Nanobody mutants against an Acidobacteriota SRPBCC domain-containing protein

The starting design was a 112-residue nanobody modelled against a largely hydrophobic patch of an SRPBCC domain-containing protein from Acidobacteriota. Every structure and outcome here was a computed view of the interface, not a laboratory measurement.

Target sequence: MNELRTEIEIDAAPEKIWAVLLDFERYPAWNPLIRSISGEASKGSRLLVRIKPEGGIGMTLRPEVIAADENKKLAWKGQLGFSGIFDGRHEFIINKNGSGRVVFVHREQFSGFLVPIIWPFFEKKVKRGFEDMNAALKRVAEGS

Starting design: EVQLVESGGGLVQAGGSLRLSCVASGITDGLLFMAWYRQPPGNERDWVATIFGTKTTYADSVKGRFTVSRDNAKNTLYLQMNSLEPEDTATYYCWDVQNYIWGQGTLVTVSS

The predicted pose of the binder on its target:
Amino acid sequence: MNELRTEIEIDAAPEKIWAVLLDFERYPAWNPLIRSISGEASKGSRLLVRIKPEGGIGMTLRPEVIAADENKKLAWKGQLGFSGIFDGRHEFIINKNGSGRVVFVHREQFSGFLVPIIWPFFEKKVKRGFEDMNAALKRVAEGS
Amino acid sequence: EVQLVESGGGLVQAGGSLRLSCVASGITDGLLFMAWYRQPPGNERDWVATIFGTKTTYADSVKGRFTVSRDNAKNTLYLQMNSLEPEDTATYYCWDVQNYIWGQGTLVTVSS
């Protein structure tokens, strides 16, 4: 099991961060990683997601929402064809910490027999993309 | 917009060979990450082969018999199928993994 995990502290209410994450129509205006996203943010729904890290390769995904826990977690899963080839689980997690600030966790868990071939070409750009998105989310959530 | 059109399917005797083509039109930068799948009659689609850049991988059932190649000048992906067996009978699809676009499929029938 492989994982890419990033975090950022955001000085904004969980409700504000959640509202930004669910406003799919606004993603092209602020999100430097998820260039577009459409569909319904409800468990079992399929999304259409275009990702492209700066300087990286764009990918179009049709994942299934697996969690939409208000003010806490938005997650989806996808795969290349069948399960076991390349499976991914993408999560946005909003954690209140002991200081009252939010720690936003942005992570991807992935597995499959094609991972050793595919992931090394994407890893650096995707991690940078996660960091860029986290910073952009922080700016939007704190700035209004 | 990218479209994928497979061709080259048909009826072939066991032991024979076919070459399938998948011609892409539209955005030309979308062929980095491609795959072949097949759907046997009455079954789900099965993975056959993947090409990512210059690297290729194959399902165990086709290793040594099938070869993926690409002609960049023609925006065409090929699947060379040798030593065909009746269990290779299926509709074969190419899939642009990067752009999430499936072709319409081409039928291969292998008779004994």

Residues were numbered sequentially along each chain, without an antibody scheme. The binder's CDR1 lay against target Ile57 and Met59, and CDR2 covered target Leu114 and a helical face bearing Ile117, Phe121 and Phe122. CDR3 ran beside target Thr60 and Arg62 and reached Leu80. From the framework, Tyr37 hydrogen-bonded to the backbone of target Leu80, and Trp47 rested on target Ile85 and Phe113. Each mutant was built from and compared with the reference, the best design up to that point.

1. Q98H replaced a CDR3 glutamine that touched target Ile57 and Met59, hydrogen-bonded to the Gly58 backbone and paired its own backbone with that of Thr60. Where this mutation was made, predicted affinity fell steeply. No reliable pose emerged. Histidine, shorter and stiffer, probably could not reproduce glutamine's hydrogen-bond geometry.

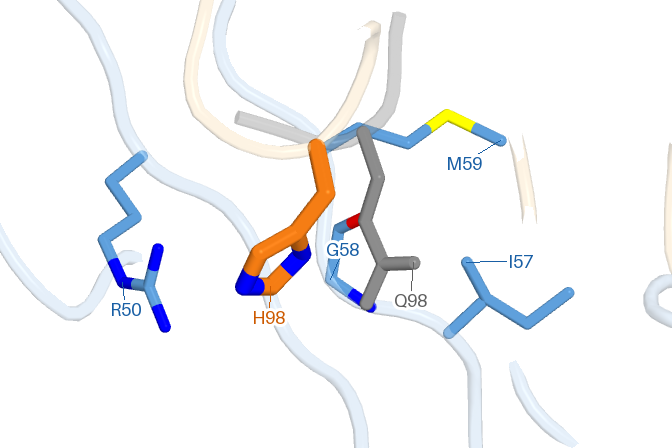
Q98H with the old side chain in gray, the new one in orange, and target Arg50, Ile57, Gly58 and Met59 in blue. Throughout, dashed lines are the polar contacts of just the one model drawn; the text counts only contacts that most of the models share.

2. L32V/F33M/Y100M changed binder Leu32, which touched target Ile57; Phe33, which touched target Met59, Leu80 and Ile118; and Tyr100, which lay on target Thr60 and Arg62. The substitutions greatly reduced predicted affinity. The binder could not be placed with confidence. Losing two interface rings was a plausible cause, though no mutation could be singled out.

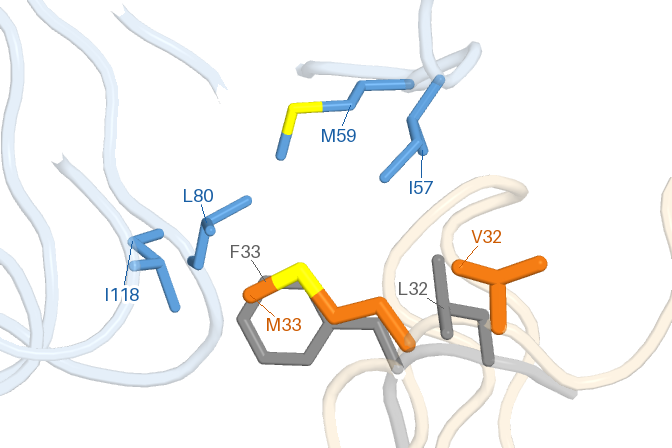
F33M and L32V beside target Ile57, Met59, Leu80 and Ile118.

3. K55Y/W95F/V97T altered binder Lys55, on target Ile117; Trp95, on target Leu80 and Gly81; and Val97, also on Leu80. Owing to these mutations, the modelled complex weakened. Tyr55 and Thr97 kept their partners, but Phe95 held only Gly81. Binder Phe52 traded target Phe122 for Ile57, binder Thr57 left target Leu114, and binder Asn99 lost its hydrogen bond to target Arg50. Thinner hydrophobic cover over Leu80 may have contributed.

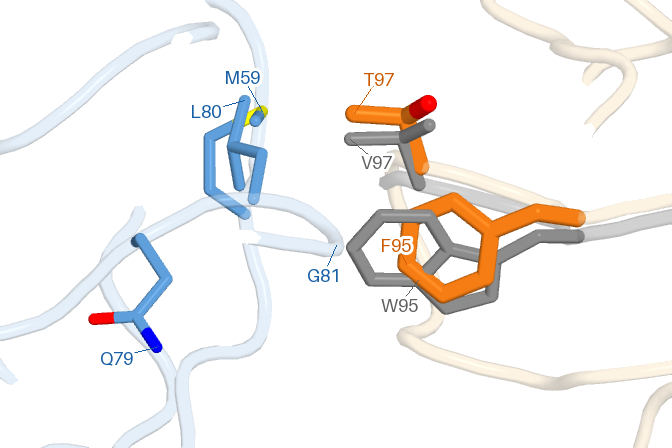
V97T and W95F near target Met59, Gln79, Leu80 and Gly81.

4. Here L32F/T50F/G53N was examined. Binder Leu32 had touched target Ile57 and binder Thr50 target Leu114, while Gly53 in CDR2 had no lasting partner. Predicted binding was enhanced, and this mutant became the reference. Phe32 met target Phe121, Phe50 spanned target Leu80, Ile85 and Leu114, and Asn53 grazed Phe121. Binder Thr57 and Val97 lost their packing against target Ile117 and Leu80, respectively. The new rings probably filled hydrophobic space that the smaller residues had left open, although this mutant alone could not apportion the gain.

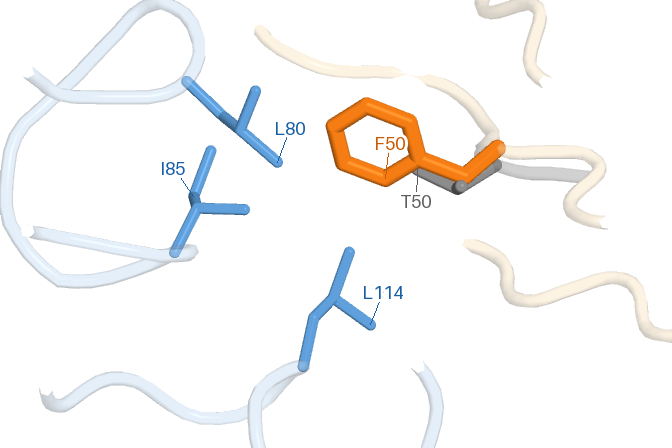
T50F among target Leu80, Ile85 and Leu114.

5. F32I/F33W/T54D changed binder Phe32, on target Phe121; Phe33, on target Met59 and Ile118; and Thr54, which had no regular contact. Where these mutations were made, predicted affinity dropped sharply. Ile32 only brushed target Ile57, whereas Trp33 reached target Met59, Leu80, Phe86, Ile118 and Phe122. Binder Val97 and Gln98 added packing on target Leu80 and Gly58, respectively. The wider contacts did not account for the result; the lost ring at 32, crowding by tryptophan or a new charge near a nonpolar surface might have outweighed them.

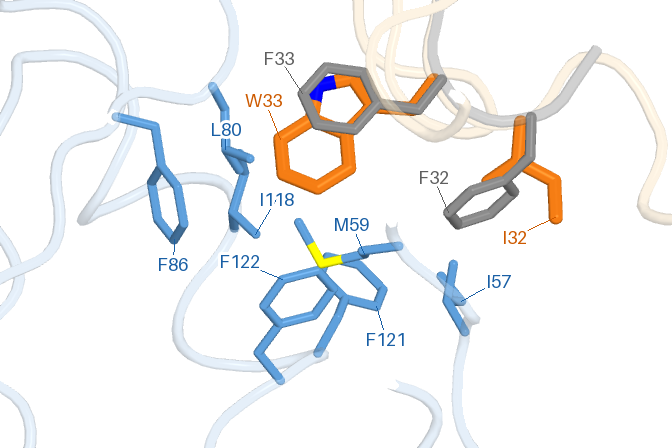
F33W and F32I with target Ile57, Met59, Leu80, Phe86, Ile118, Phe121 and Phe122.

6. T56I replaced a CDR2 threonine that made no persistent contact with the target. The substitution enhanced predicted affinity and was carried forward into the reference. Ile56 also stayed clear of the target, while framework Asp46 gained a contact with target Phe82. The contacts did not clearly explain the gain; an indirect effect on the shape of CDR2 was possible.

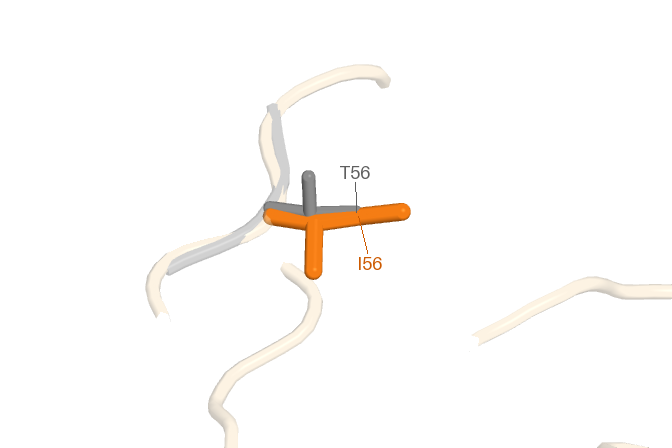
T56I on the binder, with no target residue near enough to be drawn.

7. V97W enlarged a CDR3 valine that only skimmed target Met59, Thr60 and Leu80. Owing to this mutation, the modelled complex weakened greatly. Trp97 pressed on target Leu80 and Gly81, binder Phe33 gained target Phe122, and binder Gln98 gained target Ile57. However, binder Tyr37 lost its hydrogen bond to Leu80, and binder Asp46 and Thr57 left target Phe82 and Leu114. The bulky indole probably wedged against the target and disturbed the neighbouring fit.

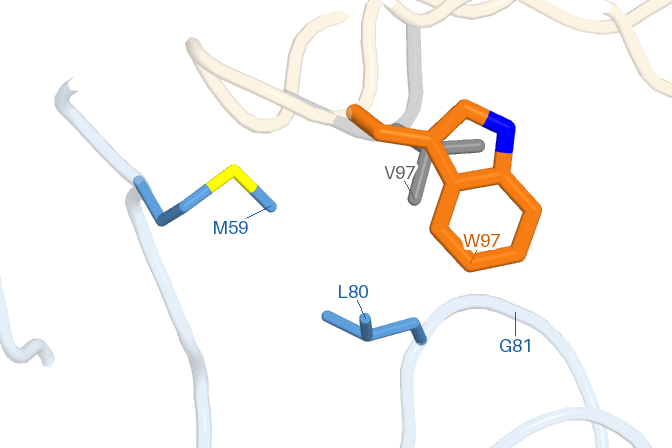
V97W next to target Met59, Leu80 and Gly81.

8. Here F50Y/F52I/Y100D was examined. Binder Phe50 had covered target Leu80, Ile85 and Leu114; Phe52, target Ile117, Ile118, Phe121 and Phe122; and Tyr100, target Thr60 and Arg62. Predicted binding was much diminished. The pose shifted: Tyr50 kept only Leu114, Ile52 kept Ile118 and Phe121, and Asp100 moved to target Leu80 and hydrogen-bonded to the Gly81 backbone. Some contacts formed elsewhere, but binder Phe32 left Phe121 and binder Tyr37 lost its hydrogen bond. Altering three anchors together likely unseated the binder.

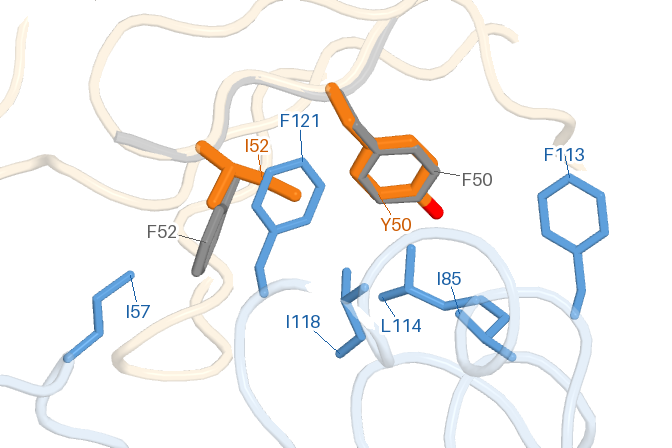
F52I and F50Y, with the old binder laid onto the new pose, near target Ile85, Leu114, Ile118 and Phe121.

9. F32L restored the starting residue in place of a CDR1 ring that by then bridged target Ile57 and Phe121. Where this reversion was made, predicted affinity declined. Leu32 kept Ile57 alone. This isolated one mutation from mutant 4 and suggested that phenylalanine helped by reaching the aromatic ring of Phe121.

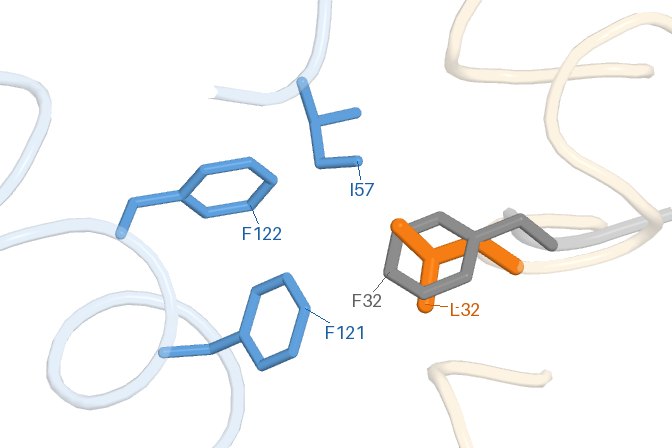
F32L facing target Ile57, Phe121 and Phe122.

10. T57I changed a CDR2 threonine resting on target Leu114. The substitution was roughly neutral with respect to predicted affinity and was not kept. The new isoleucine touched target Leu114 and Ile117, while binder Asp46 and Trp47 both lost target Phe82. The gain and losses may have cancelled.

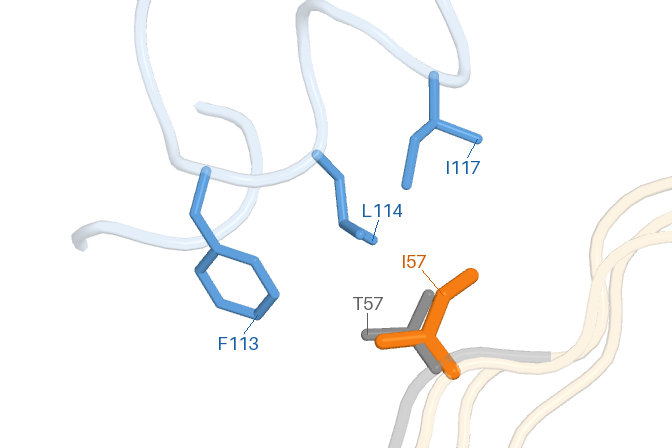
T57I beside target Phe113, Leu114 and Ile117.

11. Y100R replaced the CDR3 tyrosine lying across target Thr60 and Arg62. Owing to this mutation, the complex was predicted to weaken severely. No dependable pose was obtained. Arginine probably gave up the ring's packing while bringing a positive charge close to that of Arg62.

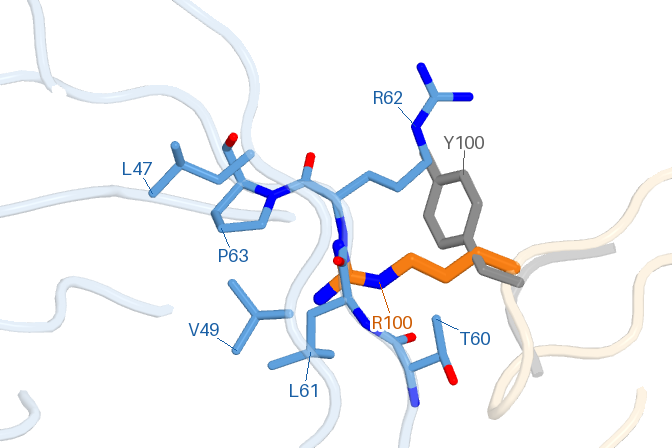
Y100R, laid onto the earlier design's pose, with target Thr60, Leu61, Arg62 and their neighbours.

12. Here F52Y/T57L/N99S was examined. Binder Phe52 had sat among target Ile117, Ile118, Phe121 and Phe122, Thr57 had touched target Leu114, and Asn99 had grazed target Thr60. Predicted binding was strongly diminished. Tyr52 retained Ile118 and Phe121, Leu57 moved to target Phe113, and Ser99 still grazed Thr60. Despite new contacts elsewhere, binder Phe32 left Phe121, Asp46 left target Phe82, and binder Tyr37 lost its hydrogen bond. A hydroxyl may have suited the nonpolar helix face poorly, but it was not tested alone.

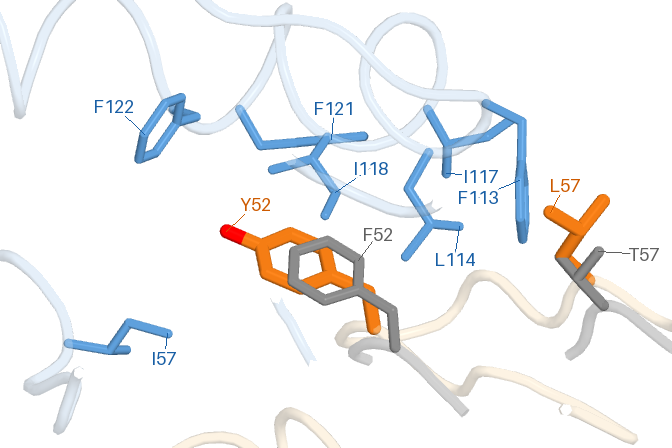
F52Y and T57L with target Phe113, Leu114, Ile117, Ile118, Phe121 and Phe122.

13. F50Y/F52E/N53Y changed three CDR2 residues: Phe50, on target Leu80, Ile85 and Leu114; Phe52, on the target helix; and Asn53, at the edge of target Phe121. Where these mutations were made, predicted affinity plunged. The binder had no convincing placement. Burying a carboxylate and a hydroxyl among hydrocarbon side chains would be costly, which offered a likely explanation.

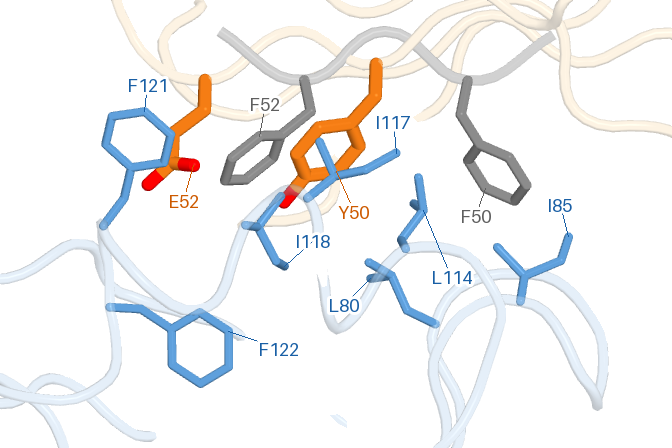
F52E and F50Y with target Leu80, Ile85, Leu114, Ile117, Ile118, Phe121 and Phe122.

14. Y100H put a smaller ring in place of the binder tyrosine on target Thr60 and Arg62. The substitution reduced predicted affinity. His100 kept both partners, so the contacts alone did not explain the loss. A smaller, more polar ring may have preserved part of tyrosine's packing, consistent with a milder penalty than arginine's.

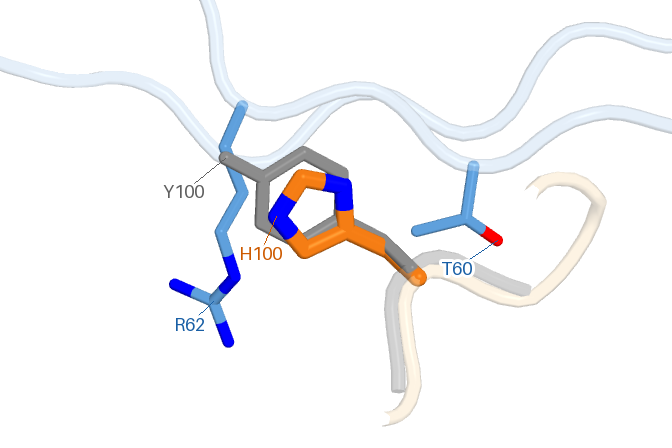
Y100H alongside target Thr60 and Arg62.

15. F52L exchanged the CDR2 ring that touched target Ile117, Ile118, Phe121 and Phe122 for an aliphatic side chain. Owing to this mutation, the modelled complex weakened. Leu52 reached only Ile118 and Phe121. Binder Phe33 and Asn53 closed in on Phe122 and Phe121, and binder Arg45 replaced Asp46 and Trp47 on target Phe82. Hydrophobicity alone seemed insufficient without phenylalanine's broad, flat surface.

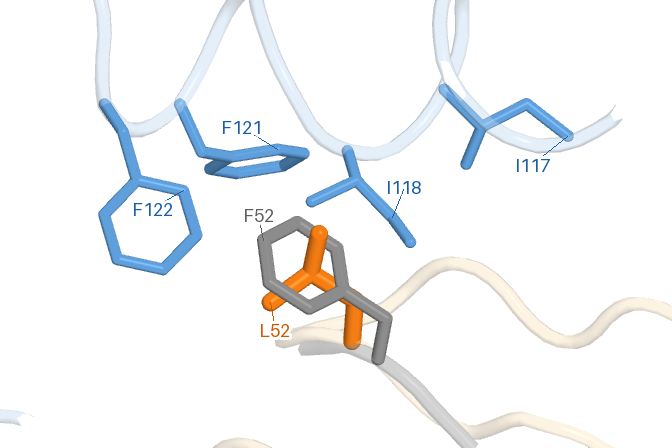
F52L against target Ile117, Ile118, Phe121 and Phe122.

The best design was mutant 6, carrying L32F/T50F/G53N/T56I. It was predicted to bind far better than the starting design, with moderate confidence in its interface.

Final design: EVQLVESGGGLVQAGGSLRLSCVASGITDGLFFMAWYRQPPGNERDWVAFIFNTKITYADSVKGRFTVSRDNAKNTLYLQMNSLEPEDTATYYCWDVQNYIWGQGTLVTVSS

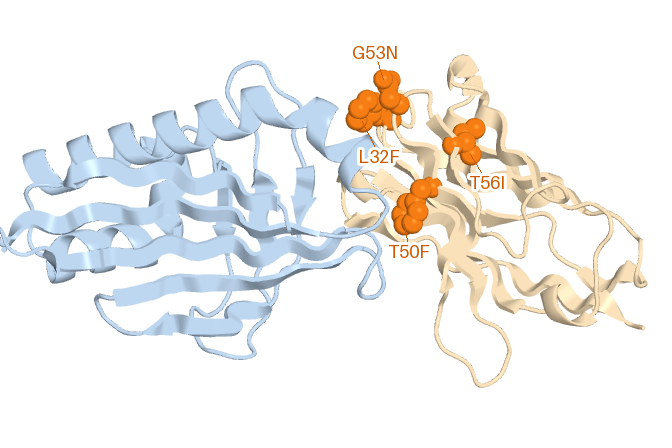
The final complex, with the target in pale blue, the binder in pale orange and the side chains changed from the start as orange spheres.

The predictions favored a binder that met this target's hydrophobic patch with nonpolar rings: Phe32 across target Ile57 and Phe121, Phe52 on the helix, and Phe50 over target Leu80, Ile85 and Leu114. Binder Phe33 and Trp95 extended that surface, although they and Phe50 were never varied alone. Along the target strand, the preference was for Gln98, with its hydrogen bonds to the target backbone, and Tyr100 over Thr60 and Arg62. The predictions also favored a compact valine at binder position 97, an intact hydrogen bond from Tyr37, and Ile56 despite its lack of target contact. They disfavored extra bulk at 97, charge or a smaller ring at 100, aliphatic replacements at 32 and 52, and combinations that brought polar groups to 50 or 52.